Side-chain changes in a minibinder against LptE

The target is LptE from Cardiobacterium, a lipoprotein that helps assemble lipopolysaccharide into the bacterial outer membrane.

Target sequence: MKRRLLLATLPFALAACGFHLKGAQQANHVHSIHLELPSGNDELADAIRATLRQQDIAESAEAAVRVTISDIDHQRVRTTTGSTGDTQEIELFDSFRATISENGETRGSQTFTARSNVLYRSNAYLGSRAEEAEAHQQLARDNAGKLIRYLNATIR

The starting design is a 74-residue minibinder: SNRERYSWREDYKALQYMVPFMRQVLERNPDITLEELENAVRRKAKDYPDELIDMALQGAKQVYREFRARRAAQ

Computed backbone of the complex, before any changes:
């Protein structure tokens, strides 16, 4: 009686283990990439690598899938003074191009752009500068998410 | 409105470097004027692009105001 119950639970444990390993099935066929990113872009690199780890994608120089980042650009535009007259809104734009290849063959290329606004307060300039830097870090995370979704859609 | 390409990282690093300098100048010279602080900033940042110098001077105005407010409260 007890041994039959133990034998019956073993197939269930194997199924649960298989379910755990397949938790992100069908949406992610990429297991490793070779990431090429220009130096001096630590925030973007950190954001991409964090997203790769979240998606269980390894980084390897020998990977068949190569992701090449180029045309990294940071832009700002000053908008009109805020309604109180003591603030200014700055619109930020971060962009880059990613080219995905597999075994040396280009599979796709796309430009990713993220935008955000930062409000500059005349009496809190240093805090507003810190908010701008934080905004660029968030834009890098947003674009990293877009990139990895594009990678998964491109490599099936 | 016109989009301007810039190096937000260099701006942030410059400010992180210059603010401690401004505070040190004020601690060692508590009676200087804002103009004198701004001149010290210009000398320290003489090799910076004009944009970074202007940013540092905006930071100096805030650092100076905060310093004055702290002394007035003592």
């Amino acid at each position: 009686m007890k041994r039959r119950l133990l034998l019956a639970t073993l197939p269930f444990a194997l199924a649960a283990c298989g379910f755990h390993l397949k938790g992100a099935q069908q949406a992610n066929h990429v297991h490793s990439i070779h990431l090429e990113l220009p130096s001096g872009n630590d925030e973007l690199a950190d954001a991409i690598r964090a997203t790769l780890r979240q998606q269980d994608i390894a980084e390897s120089a020998e990977a068949a899938v190569r992701v090449t980042i180029s045309d990294i650009d940071h832009q700002r535009v000053r908008t009109t003074t805020g309604s109180t007259g003591d603030t200014q809104e700055i619109e930020l734009f971060d962009s880059f191009r990613a080219t995905i290849s597999e075994n040396g063959e280009t599979r796709g290329s796309q430009t990713f752009t993220a935008r955000s606004n930062v409000l500059y307060r005349s009496n809190a300039y240093l805090g507003s500068r810190a908010e701008e830097a934080e905004a660029h870090q968030q834009l890098a995370r947003d674009n990293a998410g877009k990139l990895i979704r594009y990678l998964n859609a491109t490599i099936r | 409105s016109n989009r301007e390409r810039y190096s937000w990282r260099e701006d942030y690093k410059a400010l992180q470097y210059m603010v401690p300098f401004m505070r040190q100048v004020l601690e060692r010279n508590p009676d200087i004027t804002l103009e004198e602080l701004e001149n010290a900033v210009r000398r320290k940042a003489k090799d910076y692009p004009d944009e970074l110098i202007d940013m540092a001077l905006q930071g100096a105005k805030q650092v100076y105001r905060e310093f004055r407010a702290r002394r007035a409260a003592q």

The target's site combines a strand, Asp73 to Arg78, with a helical surface from Tyr125 to Gln137 and nearby Glu43. The binder's N-terminal loop pairs with the strand, while its first and third helices lie against the helical surface. All structures and outcomes here come from computation, and none has been measured in the laboratory. Each design is made from, and compared with, the best so far, called the incumbent.

1. R3Q+R9M ranks worse than the starting design. In the binder's loop, Arg3 packs against the target's Gln75 and Phe93, despite the like charge of nearby Arg115. In helix 1, Arg9 forms a salt bridge with the target's Glu43 and a hydrogen bond to the Gly40 backbone. Methionine can make neither link, but the variant has no reliable placement, and the two changes cannot be judged separately.

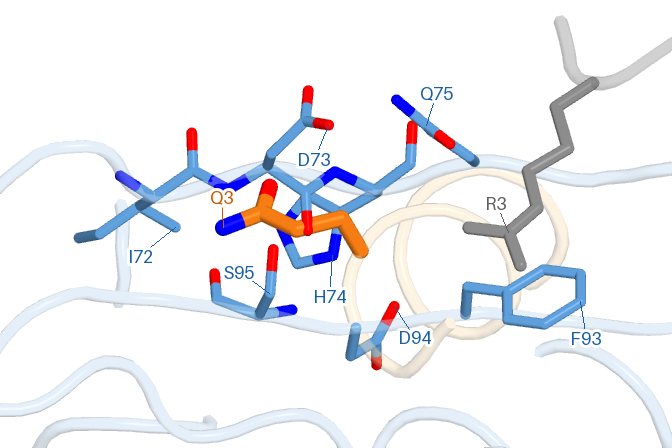
R3Q, overlaid on the earlier pose near the target's Gln75 and Phe93, with the old side chain gray, the new one orange and target residues blue. Each close-up shows one of several predicted models, with close polar atoms joined by dashes; some don't hold up in repeat predictions, and the text doesn't count them.

2. Y12W ranks better and becomes the incumbent. Tyr12, in the binder's first helix, rests on the target's Ala130 and Ala133. Tryptophan keeps both contacts and also reaches Arg129. Alanines leave room on a helix surface, and the broader indole ring probably covers this shallow patch more fully.

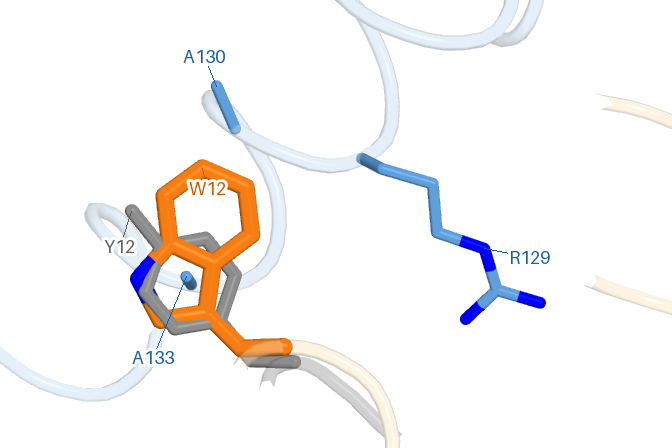
Y12W beside the target's Arg129, Ala130 and Ala133.

3. R3M+W12L ranks far worse. In the incumbent, the binder's Arg3 lies on the target's Gln75, Val77 and Phe93, and Trp12 covers the alanine patch. No dependable pose emerges for the variant. Leucine is hydrophobic but lacks a broad, flat face, a plausible cost that is confounded with the loop change.

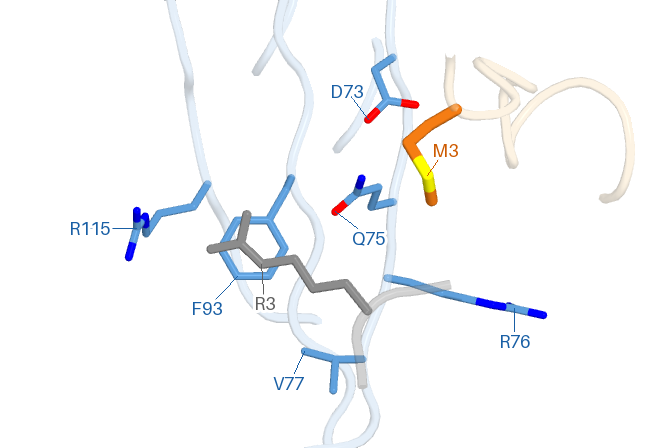
R3M, overlaid on the earlier pose near the target's Gln75, Val77 and Phe93.

4. With N2M+L15D, the design ranks far worse. The binder's Asn2 only grazes the target's Arg76 and Val77, whereas Leu15 in helix 1 packs against Arg129. Aspartate might seem a natural partner for arginine, but it gives up the nonpolar surface that can lie along the arginine's stem. That explanation is tentative, since two residues change and the complex is not confidently modelled.

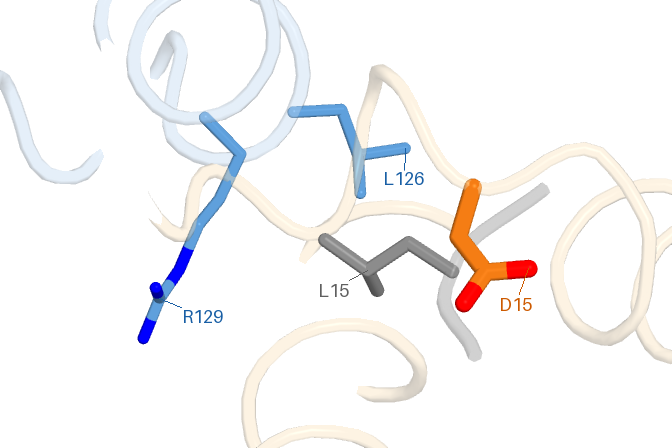
L15D, overlaid on the earlier pose beside the target's Leu126 and Arg129.

5. R3L+R9H also ranks far worse. Leucine shortens the binder side chain lying on the target's Gln75, Val77 and Phe93, and mostly neutral histidine replaces the arginine that pairs with the target's Glu43. Without a trustworthy pose, the contacts cannot explain the size of the drop.

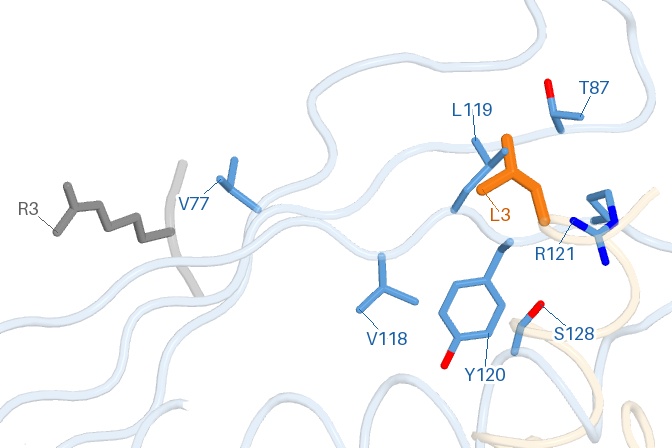
R3L, overlaid on the earlier pose, with the target's Val77, Val118 and Tyr120 among the residues drawn.

6. The R3N+M55Q design ranks far worse. Met55, in the binder's third helix, packs on the target's Tyr125 and Arg129. Glutamine is similar in length but has a polar tip, which may suit that packing less well. Asparagine also shortens the binder's residue 3, and the variant's placement is too uncertain to assign blame.

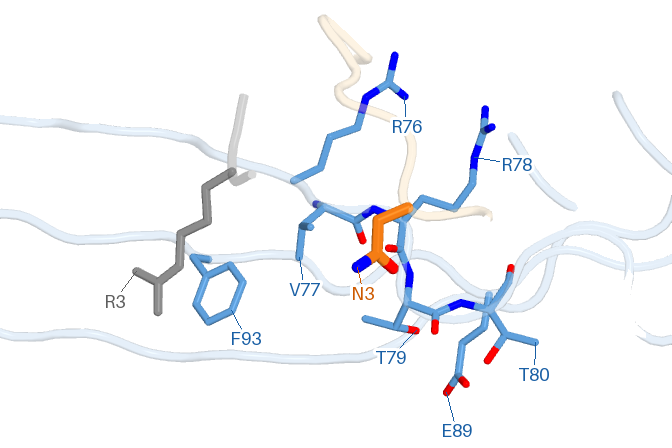
R3N, overlaid on the earlier pose near the target's Arg76, Val77 and Phe93.

7. E4R+Y6F ranks far worse than the incumbent. The binder's Glu4 and Tyr6 form backbone hydrogen bonds with the target's Arg76 and His74, respectively. Tyr6 also packs along the strand and hydrogen-bonds to the target's Glu132 and His136. Phenylalanine lacks the hydroxyl for those last two bonds, while Arg4 would bring positive charge beside Arg76. Either could explain why no convincing pose is found.

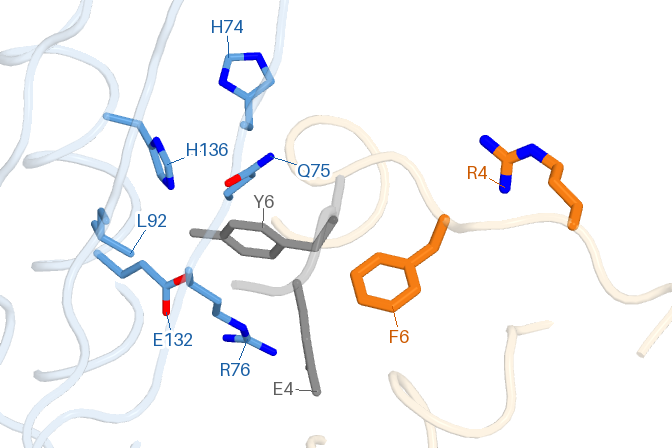
E4R+Y6F, overlaid on the earlier pose near the target's His74, Arg76, Glu132 and His136.

8. R3V alone ranks worse. Valine keeps the binder loop's packing on the target's Gln75 and Val77 but no longer reaches Phe93. Next door, the binder's Glu4 gains a salt bridge with the target's Arg76. In this background, the exchange apparently does not pay, so the incumbent keeps Arg3.

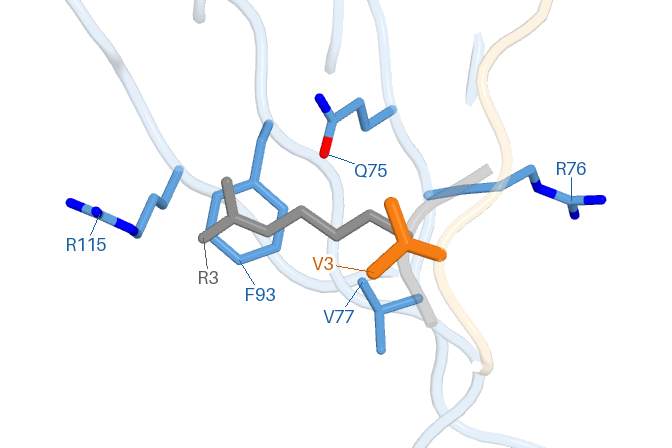
R3V near the target's Gln75, Val77 and Phe93.

9. R5H+G59A+Q62E ranks better, and all three changes are carried forward. In the binder's loop, His5 replaces a salt bridge to the target's Asp73 with a hydrogen bond and adds packing on Gln75. In helix 3, Ala59 packs on the target's Tyr125, which glycine only brushes, and alanine generally favors a helix. Glu62 preserves glutamine's packing on the target's Ala124, Tyr125 and Leu126, along with its hydrogen bonds to the backbone of the latter two. A carboxylate suits exposed backbone NH groups, but the gain belongs to the three changes together.

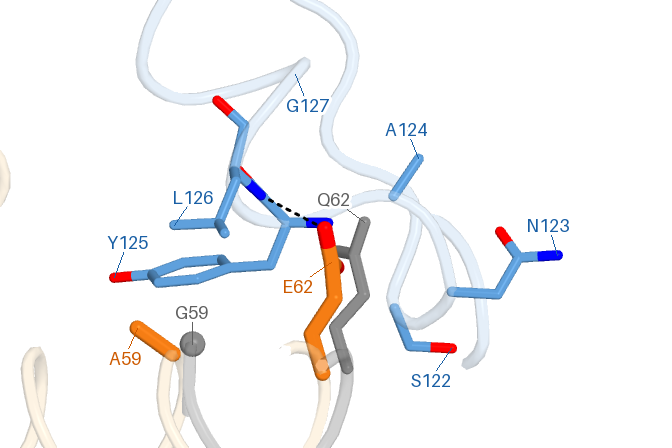
G59A+Q62E beside the target's Ala124, Tyr125 and Leu126.

10. For E62D+R65L, the ranking is worse. The binder's Asp62 still hydrogen-bonds to the backbone of the target's Tyr125 and Leu126 but, being one carbon shorter, loses the packing on Ala124. Leu65 gives up arginine's faint contact with the target's Ser122 and Asn123. Reach may matter at this end of helix 3, though neither change is tested alone.

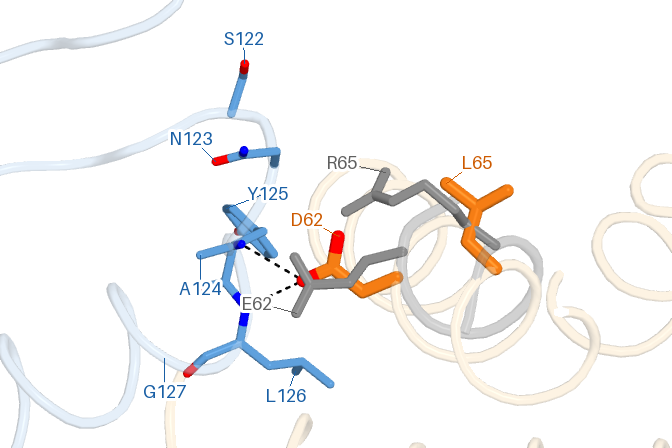
E62D+R65L near the target's Ser122, Asn123, Ala124, Tyr125 and Leu126.

11. W12Y+E62Q+R68Q ranks worse. The binder's Tyr12 packs only on the target's Ala133, losing Arg129 and Ala130. Gln62 keeps its hydrogen bonds to the target backbone but no longer packs on Tyr125, and residue 68 makes no lasting contact in either form. The binder's Leu15 picks up the target's Leu126, yet the design still falls behind, consistent with the advantage of tryptophan in design 2.

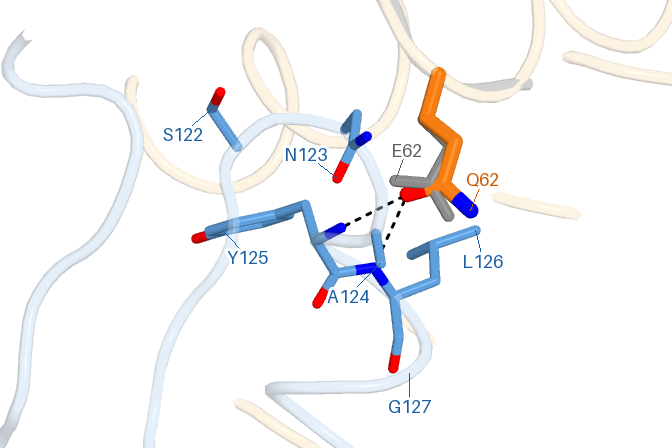
E62Q beside the target's Ala124, Tyr125 and Leu126.

12. R9A+E51N ranks better and takes over as the incumbent. The binder's Ala9 loses both the salt bridge to the target's Glu43 and the hydrogen bond to Gly40, leaving only a light touch on Glu43. Residue 51 in helix 3 has no persistent target contact before or after. The contacts do not explain the gain, but they show that this salt bridge is dispensable here, which cautions against blaming its loss for designs 1 and 5.

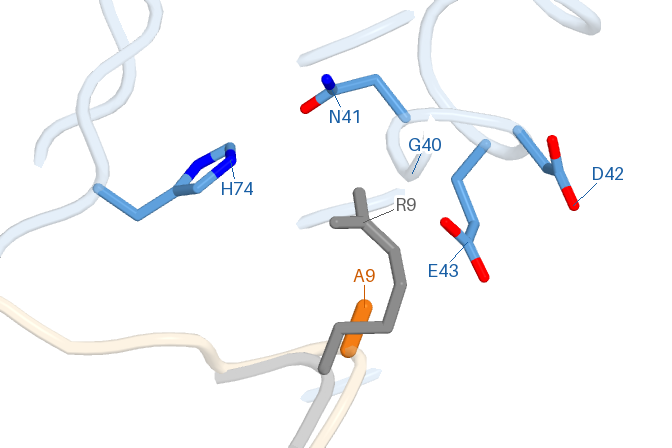
R9A near the target's Gly40 and Glu43.

13. N2W+W12F ranks far worse. Tryptophan adds bulk where the binder's Asn2 skims the target's Arg76, Val77 and Arg78. Phenylalanine shrinks the binder ring that covers the target's Arg129, Ala130 and Ala133. The variant cannot be placed with confidence. The result fits a preference for a large ring at position 12, although Trp2 could also be responsible.

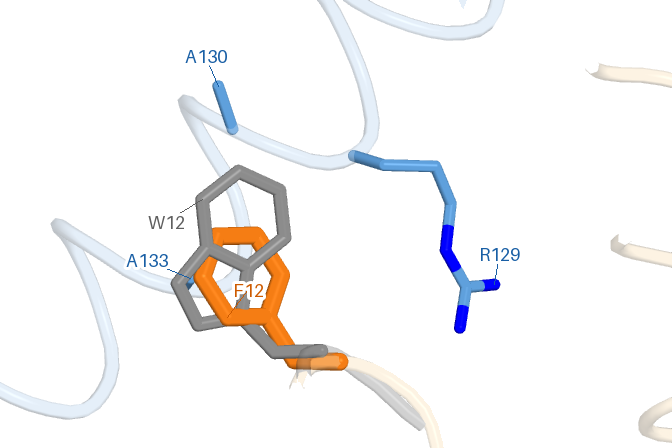
W12F, overlaid on the earlier pose beside the target's Arg129, Ala130 and Ala133.

14. R23K ranks about the same, and the incumbent stays. This position in the binder's first helix keeps its positive charge and has no stable target contact with either side chain. The binder's Leu15 gains packing on the target's Leu126, with no evident benefit.

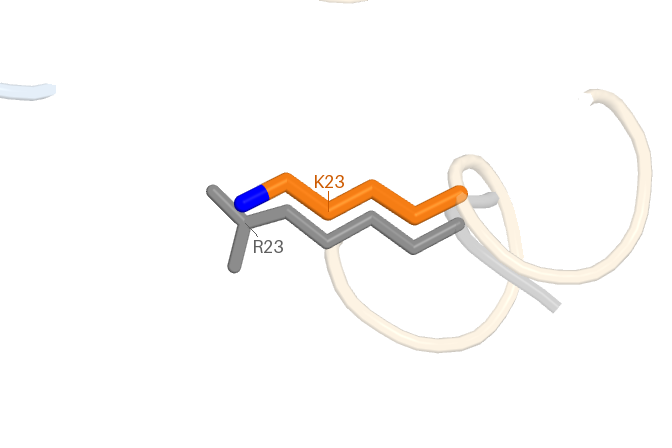
R23K, with no target residue close enough to be drawn.

15. D31G leaves the ranking essentially level and is not kept. Neither aspartate nor glycine engages the target from this binder loop. Elsewhere, the binder's Arg3 is no longer close to the like charge of the target's Arg115, but that relief brings no clear advantage.

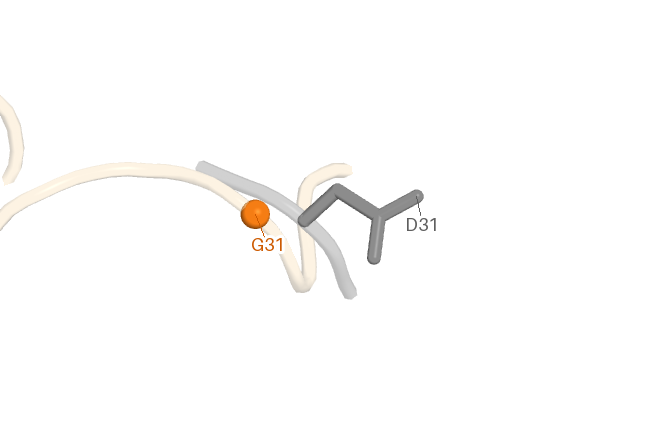
D31G, with no target residue near enough to appear.

16. R3V+S7N ranks better, giving a new incumbent. The binder's Val3 packs on the target's Gln75 and Val77. It gives up arginine's hydrogen bond to Gln75 and contact with Phe93, but also removes the positive charge near Arg115. The binder's residue 7 has no regular target contact as serine or asparagine. Since R3V alone ranks worse in design 8, the difference may lie in Asn7 or in the changes adopted since then, and the contacts do not settle which.

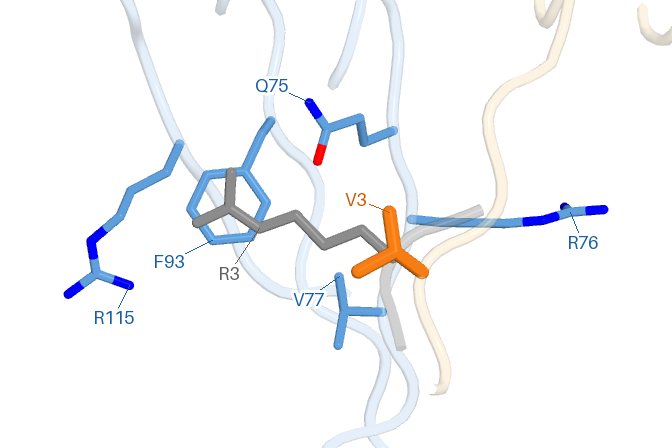
R3V near the target's Gln75, Val77, Phe93 and Arg115.

17. K13I ranks worse. Lys13, in the binder's first helix, makes only glancing contact with the target's Asp42, and isoleucine loses it. A weak attraction between opposite charges may be useful here, or the branched isoleucine may suit the helix less well.

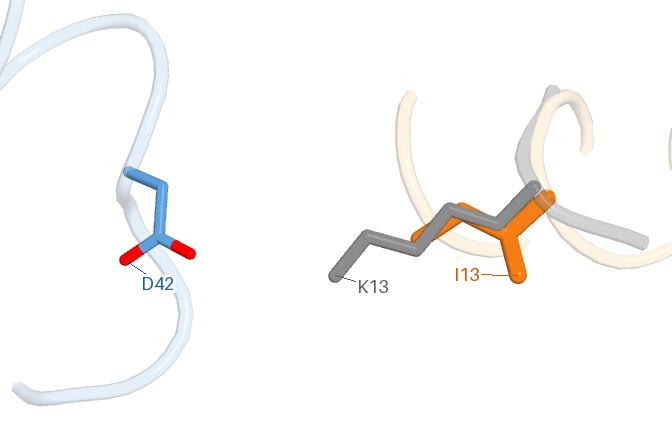
K13I near the target's Asp42.

18. Y6F+Q58T+A59K ranks far worse, with no reliable pose. The binder's residue 6 again loses the hydroxyl needed to hydrogen-bond with the target's Glu132 and His136. In helix 3, Gln58 and Ala59 both pack on the target's Tyr125, so threonine may fall short and lysine may crowd the ring. Both designs containing Y6F fare badly, but neither isolates it.

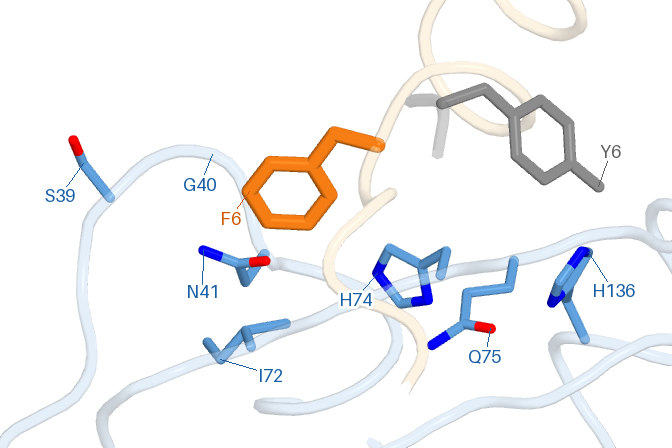
Y6F, overlaid on the earlier pose near the target's His74, Gln75 and His136.

The best overall is design 16, which carries R3V+R5H+S7N+R9A+Y12W+E51N+G59A+Q62E. It ranks far better than the start, and its interface is predicted with confidence.

Final sequence: SNVEHYNWAEDWKALQYMVPFMRQVLERNPDITLEELENAVRRKAKDYPDNLIDMALQAAKEVYREFRARRAAQ

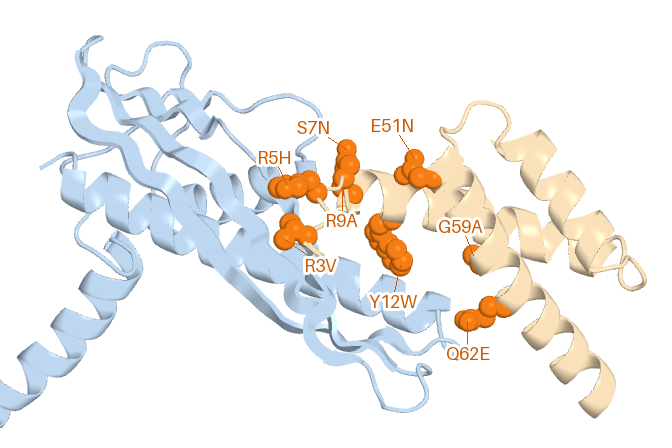
The final complex, with the target pale blue, the binder pale orange and side chains that differ from the start as orange spheres.

Along the target's strand, the predictions favor a binder loop that pairs through the backbones of Glu4 and Tyr6. Glu4 also offers a negative charge to the target's Arg76, His5 hydrogen-bonds to Asp73, and Tyr6 supplies a ring and a hydroxyl for Glu132 and His136. Position 3 packs on the target's Gln75 and Val77, with valine's merit depending on the surrounding sequence.

In the binder's first helix, they favor tryptophan at position 12 over the target's Arg129, Ala130 and Ala133, the clearest gain from a single change. The binder's Trp8, Asp11 and Val19, never varied, add aromatic packing around the target's His136, a salt bridge to Arg129 and contact with Leu126, respectively. Nonpolar Leu15 and Met55 pack on the target's Arg129. Around the target's Tyr125, the favored binder has Gln58, a small Ala59 and a Glu62 long enough to meet both the backbone and Ala124.

The predictions argue against isoleucine at binder position 13. With less certainty, because these changes come in combinations, they also disfavor smaller side chains at 12 or 62, loss of the Tyr6 hydroxyl, polar replacements at 15 or 55, positive charge at 4 and bulk at 59.